# Reading a minibinder interface, one replacement at a time

The starting design is an 88-residue minibinder that sits along an exposed strand of its target, a HotDog ACOT-type domain-containing protein from Bacteroidota.

Target sequence: MLIEAEIEERKSKAITSVFKVVFPDTTNHHNTMFGGRVIMMMTETAFMTATRFCRKNFVIVSSDKIDFSKPIPAGSLVEMVGEVESIGNTSIRIRVNVYREKMREDERIQVVTGVFTLVALDDNFKPISILD

Starting binder sequence: RITMEFKVKPEGSLDDLVIDRLIERILELAENIFEGDYPDKFEFEMELLGFPLKVKAERKGNKLKVKGEIEKGGFKLEVEVEIKDEDQ

Predicted complex (target, then binder):
Amino acid sequence: MLIEAEIEERKSKAITSVFKVVFPDTTNHHNTMFGGRVIMMMTETAFMTATRFCRKNFVIVSSDKIDFSKPIPAGSLVEMVGEVESIGNTSIRIRVNVYREKMREDERIQVVTGVFTLVALDDNFKPISILD
Amino acid sequence: RITMEFKVKPEGSLDDLVIDRLIERILELAENIFEGDYPDKFEFEMELLGFPLKVKAERKGNKLKVKGEIEKGGFKLEVEVEIKDEDQ
């Protein structure tokens, strides 16, 4: 059983940053990245964050609502930052914030945020406690 | 303004990375359906990464619901996706 200070230290060490460049061949008529592709990168980041917090097997079981109101143009530099938001018995919630920069501008804005729920599993594919 | 959310129900044993890849492809499929010109309600079957996938899609107003179901051997996967145009 972990004490609160140890839990907060593990959350801090689990923070995960992933950088990607948006290439033109993955865009639509508006020359922007598809939302599904953004979610794919976000879930990969969430998986990495959960694994770095706790070296157990995880599966993503849900997302909260994700708002795609801000486009990500081709040629953008994208950073995904994953952080542990909360820890349940067998589940963990990971917040992934997505930031974009244009290659020719020194501006960084948050364009997407999502929260993903992952469940820790044992070798028999049954839920297992995260903090033990 | 477009929003998306999903729920996943995996059953049985399969590599976590394979499950993640299947989920990704189903989410991408749902977005393509949302942006495309499809009937308000339809279903079809396809093969996804070697797995038989059944897809049911229903659009009601500004909301699209897509359900993907995979069953192969002892493995089952259900993915439900909801995409909504909040500005309708």

The binder's first strand pairs with the target through backbone hydrogen bonds, running from binder I2, M4, F6 and V8 to target F68, I66, S63 and V61, respectively. Beside it, the binder's first helix lies against the target helix that carries G35, G36, R37, M40 and E44.

All structures and outcomes here are computed predictions, untested by experiment. Each round makes one replacement in the binder and compares the result with the reference, meaning the best design so far.

## Round 1: T3K

Binder T3, on the pairing strand, rests against target K65, I66 and D67. What is the verdict on lysine here: tighter, looser or the same predicted binding?

Looser. The variant has no reliably placed complex, so its contacts cannot be read. Lysine may be repelled by target K65, and the strand may miss threonine's preference for an extended backbone. T3 stays.

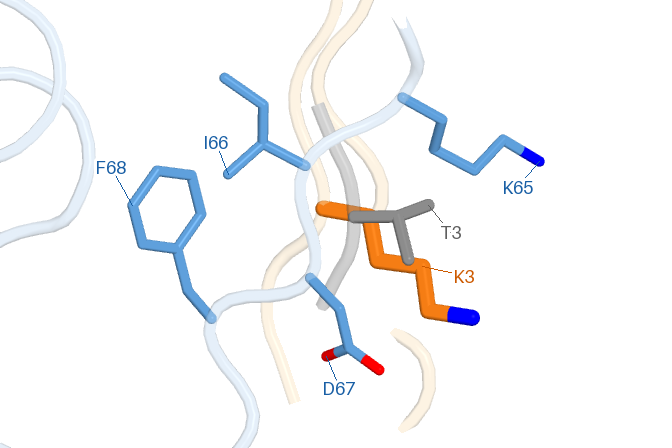
T3K beside target K65, I66, D67 and F68, with the old side chain in gray, the new one in orange and target residues in blue. Here and below, any dashes link polar atoms that lie close in one sampled model; the text counts only contacts that most of the models share.

## Round 2: E24P

Binder E24, in the first helix, touches target M40 and sits near another negative charge, target E44. Would you regret ordering the proline version?

Not really; predicted binding is about unchanged. P24 keeps the M40 contact and removes the like-charge pairing, but proline tends to disturb helices, so a benefit and a cost may cancel. The reference stands.

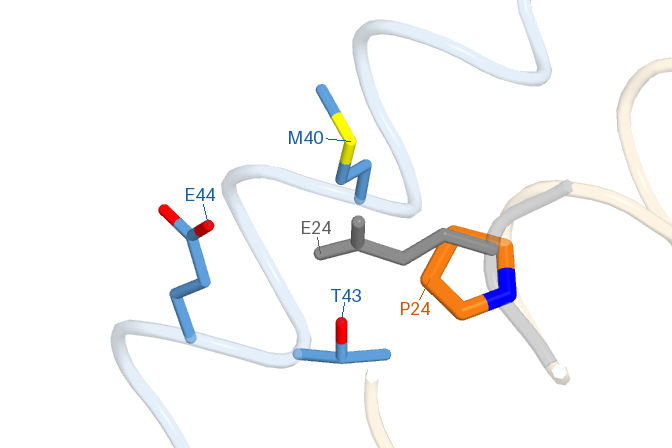
E24P with target M40, T43 and E44.

## Round 3: F6S

Binder F6 nestles among target I60, S62, S63 and F116 while hydrogen bonding to S63 through its backbone. Is serine predicted to improve on the reference?

No, it is a large step backward, and the binder's placement becomes uncertain. A small polar side chain probably leaves empty the largely hydrophobic space that the ring fills. F6 is kept.

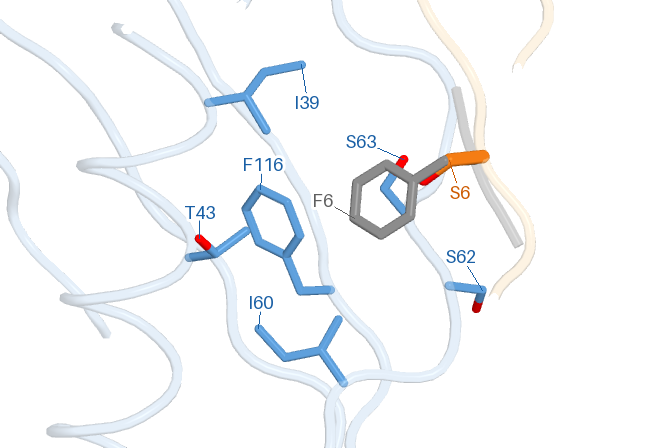
F6S, laid onto the reference's pose, among target I39, T43, I60, S62, S63 and F116.

## Round 4: E28H

On the binder helix, E28 forms a salt bridge with target R37. With histidine, is the modelled binding tighter, looser or the same?

About the same. H28 gives up the salt bridge and leans on target G36 instead, which suggests that the charge pair contributes little or is easily compensated. The replacement is set aside.

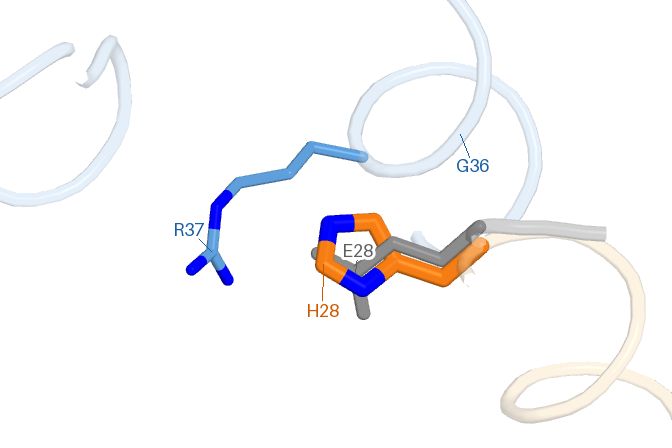
E28H next to target G36 and R37.

## Round 5: E31M

Binder E31 touches target F34 and G35 and hydrogen bonds to the backbone of G35 and G36, at the start of the target helix. Is methionine an order you would regret?

No, it greatly improves predicted binding. M31 lies over target G35 and G36 and reaches F68. Glycines leave a flat surface, and a flexible nonpolar chain plausibly suits both that surface and the nearby ring.

Elsewhere, binder E35 now bonds to the backbone of target G35, and binder D20 to that of target I60. Binder T3 loses target I66, and binder E86 loses its salt bridge with target K65, so some of the gain may come from the interface resettling. E31M is carried forward.

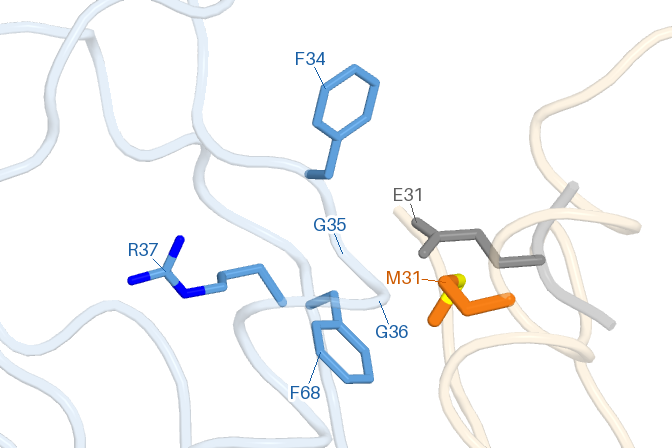
E31M with target F34, G35, G36, R37 and F68.

## Round 6: E28Y

In the new reference, binder E28 rests on target G36. Would you expect tyrosine to be an improvement?

No, the prediction is roughly equal. Y28 spreads across target G36, R37 and M40, and binder M4 picks up target F68. Touching more of the target does not necessarily make a better design, and E28 remains.

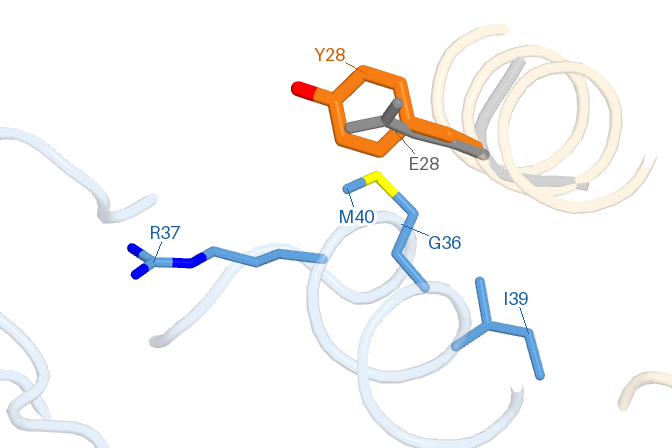
E28Y alongside target G36, R37, I39 and M40.

## Round 7: E35L

Binder E35 hydrogen bonds to the backbone of target G35. What is your call on leucine: tighter, looser or the same?

Much looser, by prediction. L35 only grazes target H29. The first turn of a helix exposes backbone NH groups and carries a partial positive charge, so glutamate probably caps the target helix in a way that leucine cannot. E35 is retained.

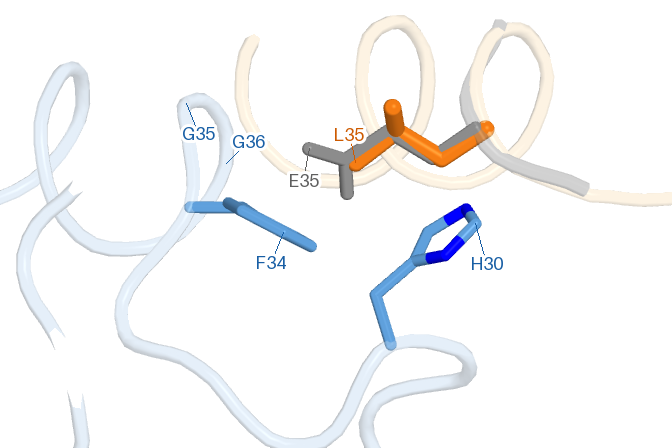
E35L near target H30, F34, G35 and G36.

## Round 8: M4Y

Binder M4 contacts target I39 and pairs its backbone with target I66. Would ordering tyrosine here be cause for regret?

Probably; computed binding gets worse. Y4 keeps both interactions and adds target F68, but binder M31 loses its own contact with that ring. Binder F6 and I23 gain some packing, while binder K84 comes near the like charge of target K65. One reading is that the rigid tyrosine crowds M31 away from F68. M4 stays.

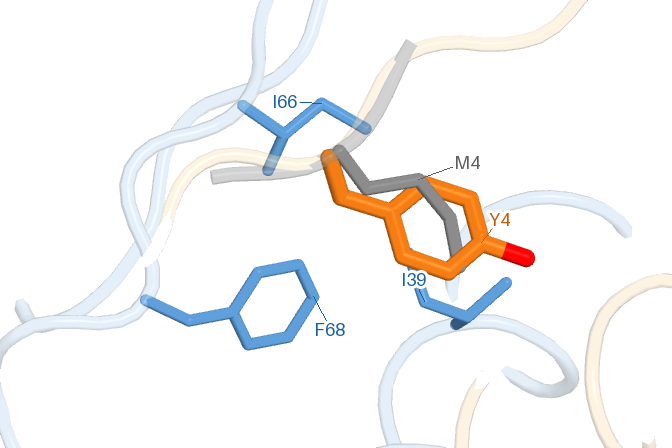
M4Y among target I39, I66 and F68.

## Round 9: P10E

Binder P10, toward the end of the pairing strand, lies against target F125. Is glutamate predicted to do better than the reference?

No, about as well. E10 finds no lasting partner, and binder I19 also lets go of F125, while binder F6 gains target I66. These F125 contacts appear dispensable, though the reference keeps its proline.

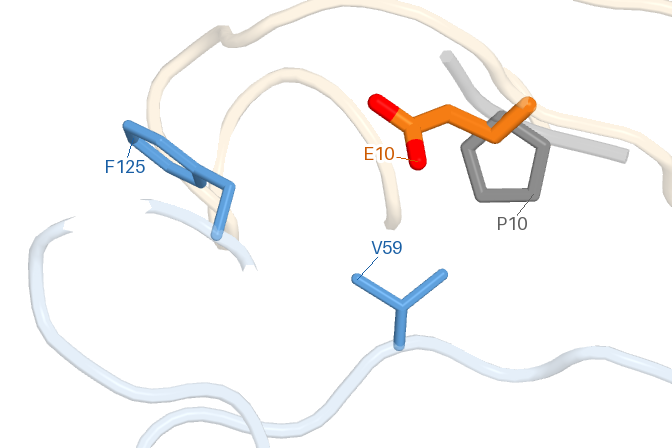
P10E with target V59 and F125.

## Round 10: D20N

Binder D20, in the helix, sits against target F47 and hydrogen bonds to the backbone of target I60. Does asparagine make predicted binding tighter, looser or the same?

Tighter. N20 keeps those interactions and adds a bond to the backbone of target F58. Binder F6, D16 and E28 also gain contact with target T43, F47 and M40, respectively. Burying a charge beside an aromatic ring and backbone carbonyls is costly, so a neutral residue likely fits more comfortably. D20N joins E31M in the reference.

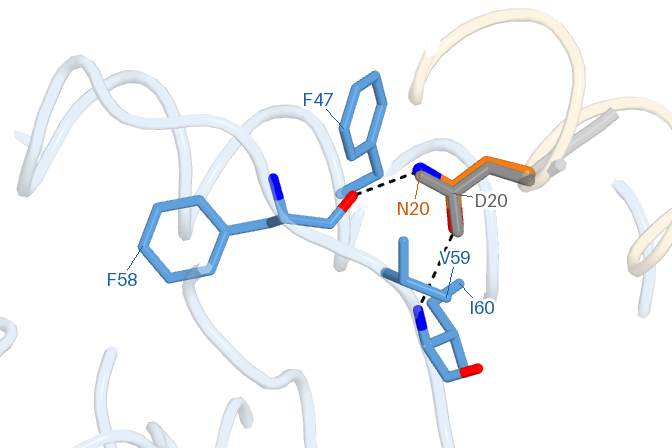
D20N beside target F47, F58, V59 and I60.

## Round 11: E28Y with N20 present

Binder E28 now touches both target G36 and M40. In this setting, would you regret ordering tyrosine?

Not really; modelled binding hardly moves. Y28 again covers target G36, R37 and M40. With glutamate, histidine and tyrosine faring alike, the position looks permissive. The reference is unchanged.

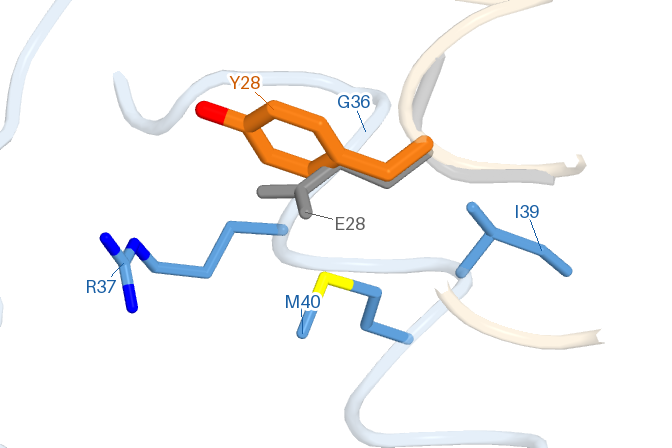
E28Y with target G36, R37, I39 and M40.

## Round 12: E11Q

Binder E11 only brushes target F125. Is glutamine, its neutral counterpart, an improvement in the prediction?

No, the two are roughly equal, and Q11 is just as peripheral. Binder E24 trades its contact with target M40 for a hydrogen bond to the backbone of target E44, with no evident net effect. Charge at position 11 seems unimportant, and E11 stays.

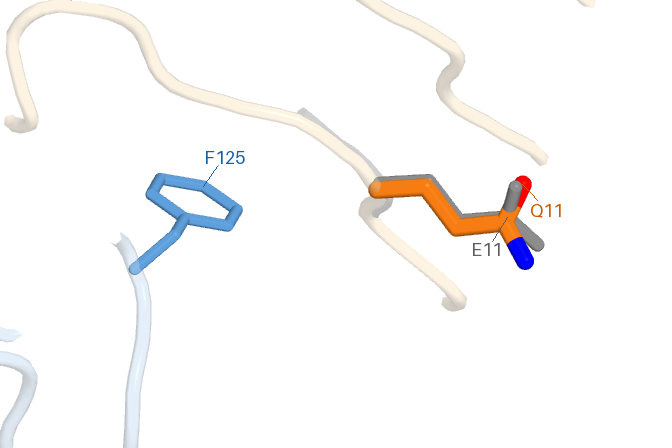
E11Q and target F125.

## Round 13: F6Y

The ring of binder F6 is now surrounded by target T43, I60, S62, S63 and F116. Tyrosine adds one hydroxyl group. What is the verdict: tighter, looser or the same?

Predicted binding is far looser. Y6 keeps the backbone bonds and most neighbors but loses target T43, which binder E24 now touches. That modest change does not explain so large a drop. Possibly the pocket offers the hydroxyl neither room nor a hydrogen-bond partner. Phenylalanine remains.

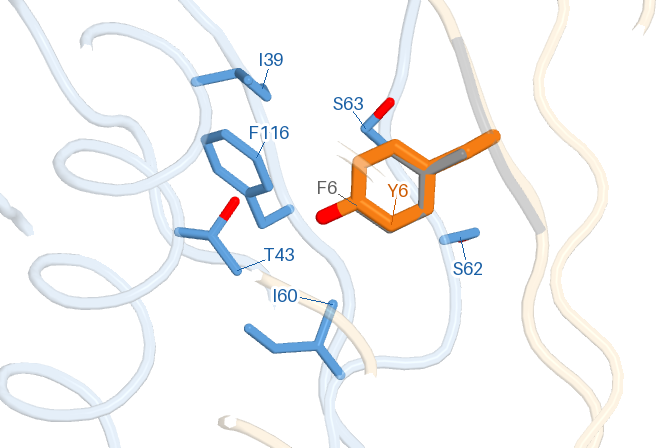
F6Y among target I39, T43, I60, S62, S63 and F116.

## Round 14: E5W

Binder E5 makes only glancing contact with target S63, D64 and K65. Would you be sorry to have ordered a bulky tryptophan?

Not really; expected binding is much the same. W5 skims the same residues, probably because side chains alternate along a strand and this one faces away from the space that binder M4 and F6 occupy. It is not adopted.

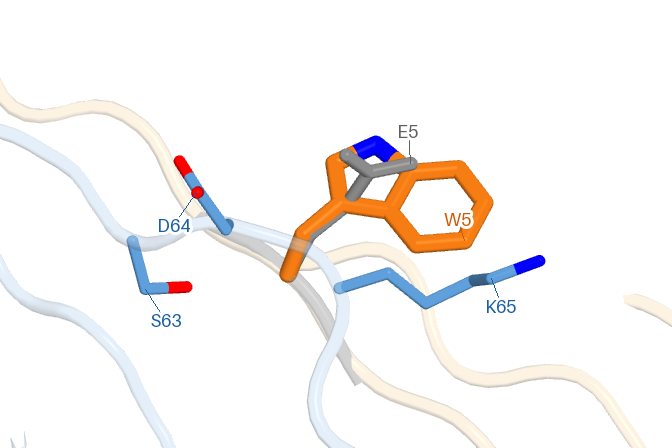
E5W near target S63, D64 and K65.

## Round 15: E5Q

The same binder E5, at the fringe of target S63, D64 and K65, now becomes glutamine. Is this variant predicted to surpass the reference?

No, it comes out about level. Q5 settles against target D64 and K65, but contact with these charged, presumably exposed residues appears to add little. E5 is kept.

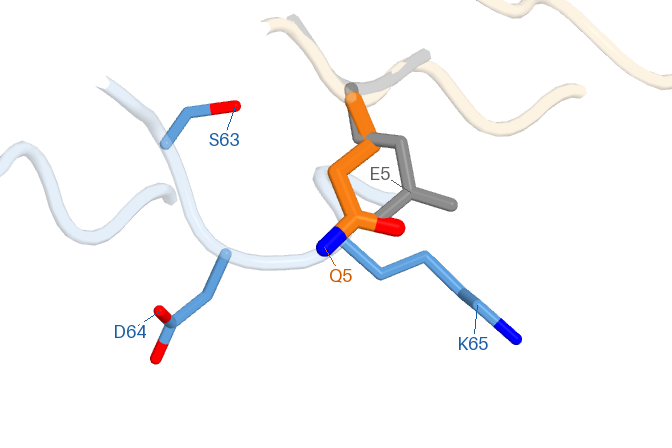
E5Q beside target S63, D64 and K65.

## Round 16: I23S

Binder I23, in the helix, just reaches target V59 and I60. With a small polar serine, is computed binding tighter, looser or the same?

About the same. S23 has no persistent contact with the target, while binder R21 gains a salt bridge with target E44. The isoleucine apparently supplies little to the interface, but with no gain from replacing it, it stays.

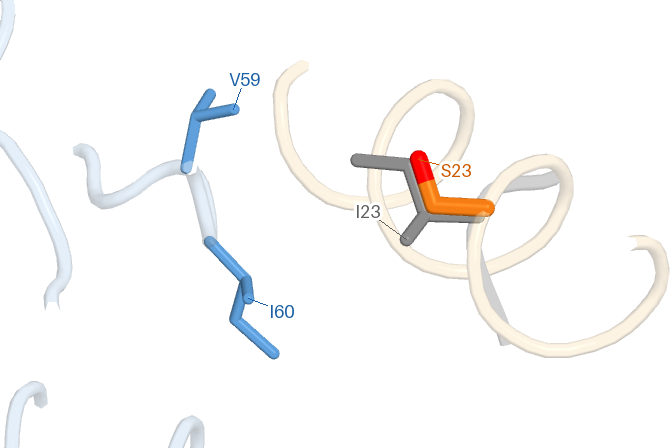
I23S with target V59 and I60.

## Round 17: E24A

Binder E24 still lies on target M40, close to the negative charge of target E44. Is alanine something you would regret ordering?

No, predicted binding improves. A24 keeps the M40 contact without the opposing acid. Binder M4 and F6 gain target I66 and binder S13 gains target F125, although F6 loses target T43.

Proline also removes this charge, yet brings no benefit in the starting design. Alanine may succeed because it relieves repulsion while supporting the helix, though the two are tested in different backgrounds. E24A enters the reference.

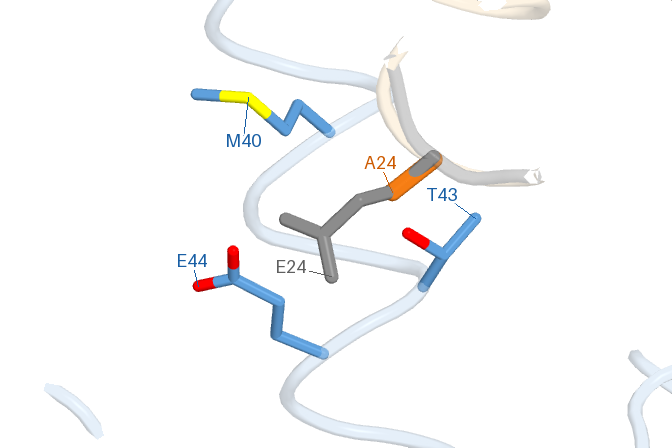
E24A next to target M40, T43 and E44.

## Round 18: N20V

Binder N20 touches target F47 and hydrogen bonds to the backbone of target F58 and I60. Is valine predicted to be an improvement?

No, it is roughly equal. V20 keeps F47 but cannot make either bond. Binder A24 gains target T43, and binder I19 loses target V59. Asparagine's advantage over aspartate may therefore owe more to shedding the charge than to hydrogen bonding. N20 stays.

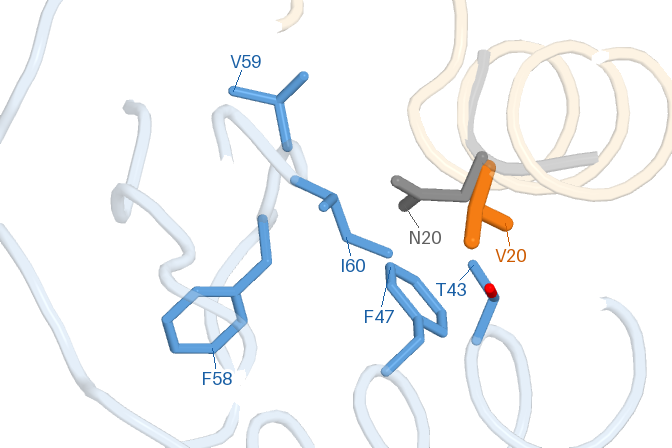
N20V with target T43, F47, F58, V59 and I60.

## The resulting design

The best design overall is the round 17 variant, which carries E31M, D20N and E24A. It is predicted to bind far better than the start, with a confidently modelled interface.

Final binder sequence: RITMEFKVKPEGSLDDLVINRLIARILELAMNIFEGDYPDKFEFEMELLGFPLKVKAERKGNKLKVKGEIEKGGFKLEVEVEIKDEDQ

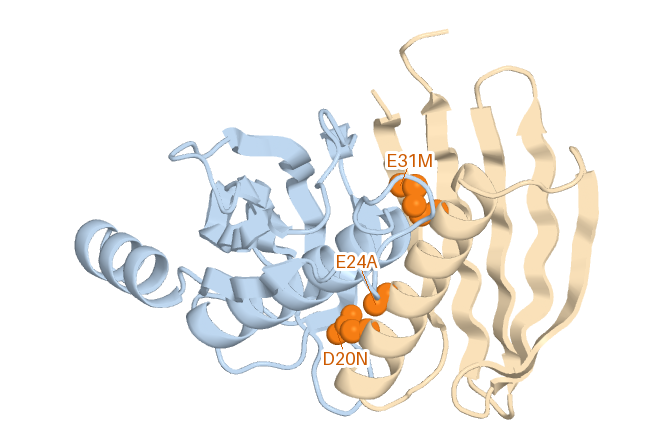
The whole final complex, with the target in pale blue, the binder in pale orange and the side chains from D20N, E24A and E31M as orange spheres.

## What this target wants from a binder

The predictions favor a strand that pairs with the target's edge from V61 to F68, anchored by phenylalanine at binder position 6 against target I60 and F116. Both serine and tyrosine are very costly there. Methionine is preferred to tyrosine at binder position 4, and threonine to lysine at position 3.

Along the binder helix, they favor methionine at 31, over target G35, G36 and F68, and glutamate at 35 to meet the start of the target helix. Binder position 20 does best uncharged, as asparagine or valine beside target F47, and position 24 with a small, helix-friendly alanine beside target M40.

Binder positions 5, 10, 11, 23 and 28 tolerate the replacements tried without rewarding them. The things to avoid, according to the predictions, are acidic side chains at 20, 24 and 31, a nonpolar one at 35, and even a small polar addition to the ring at 6.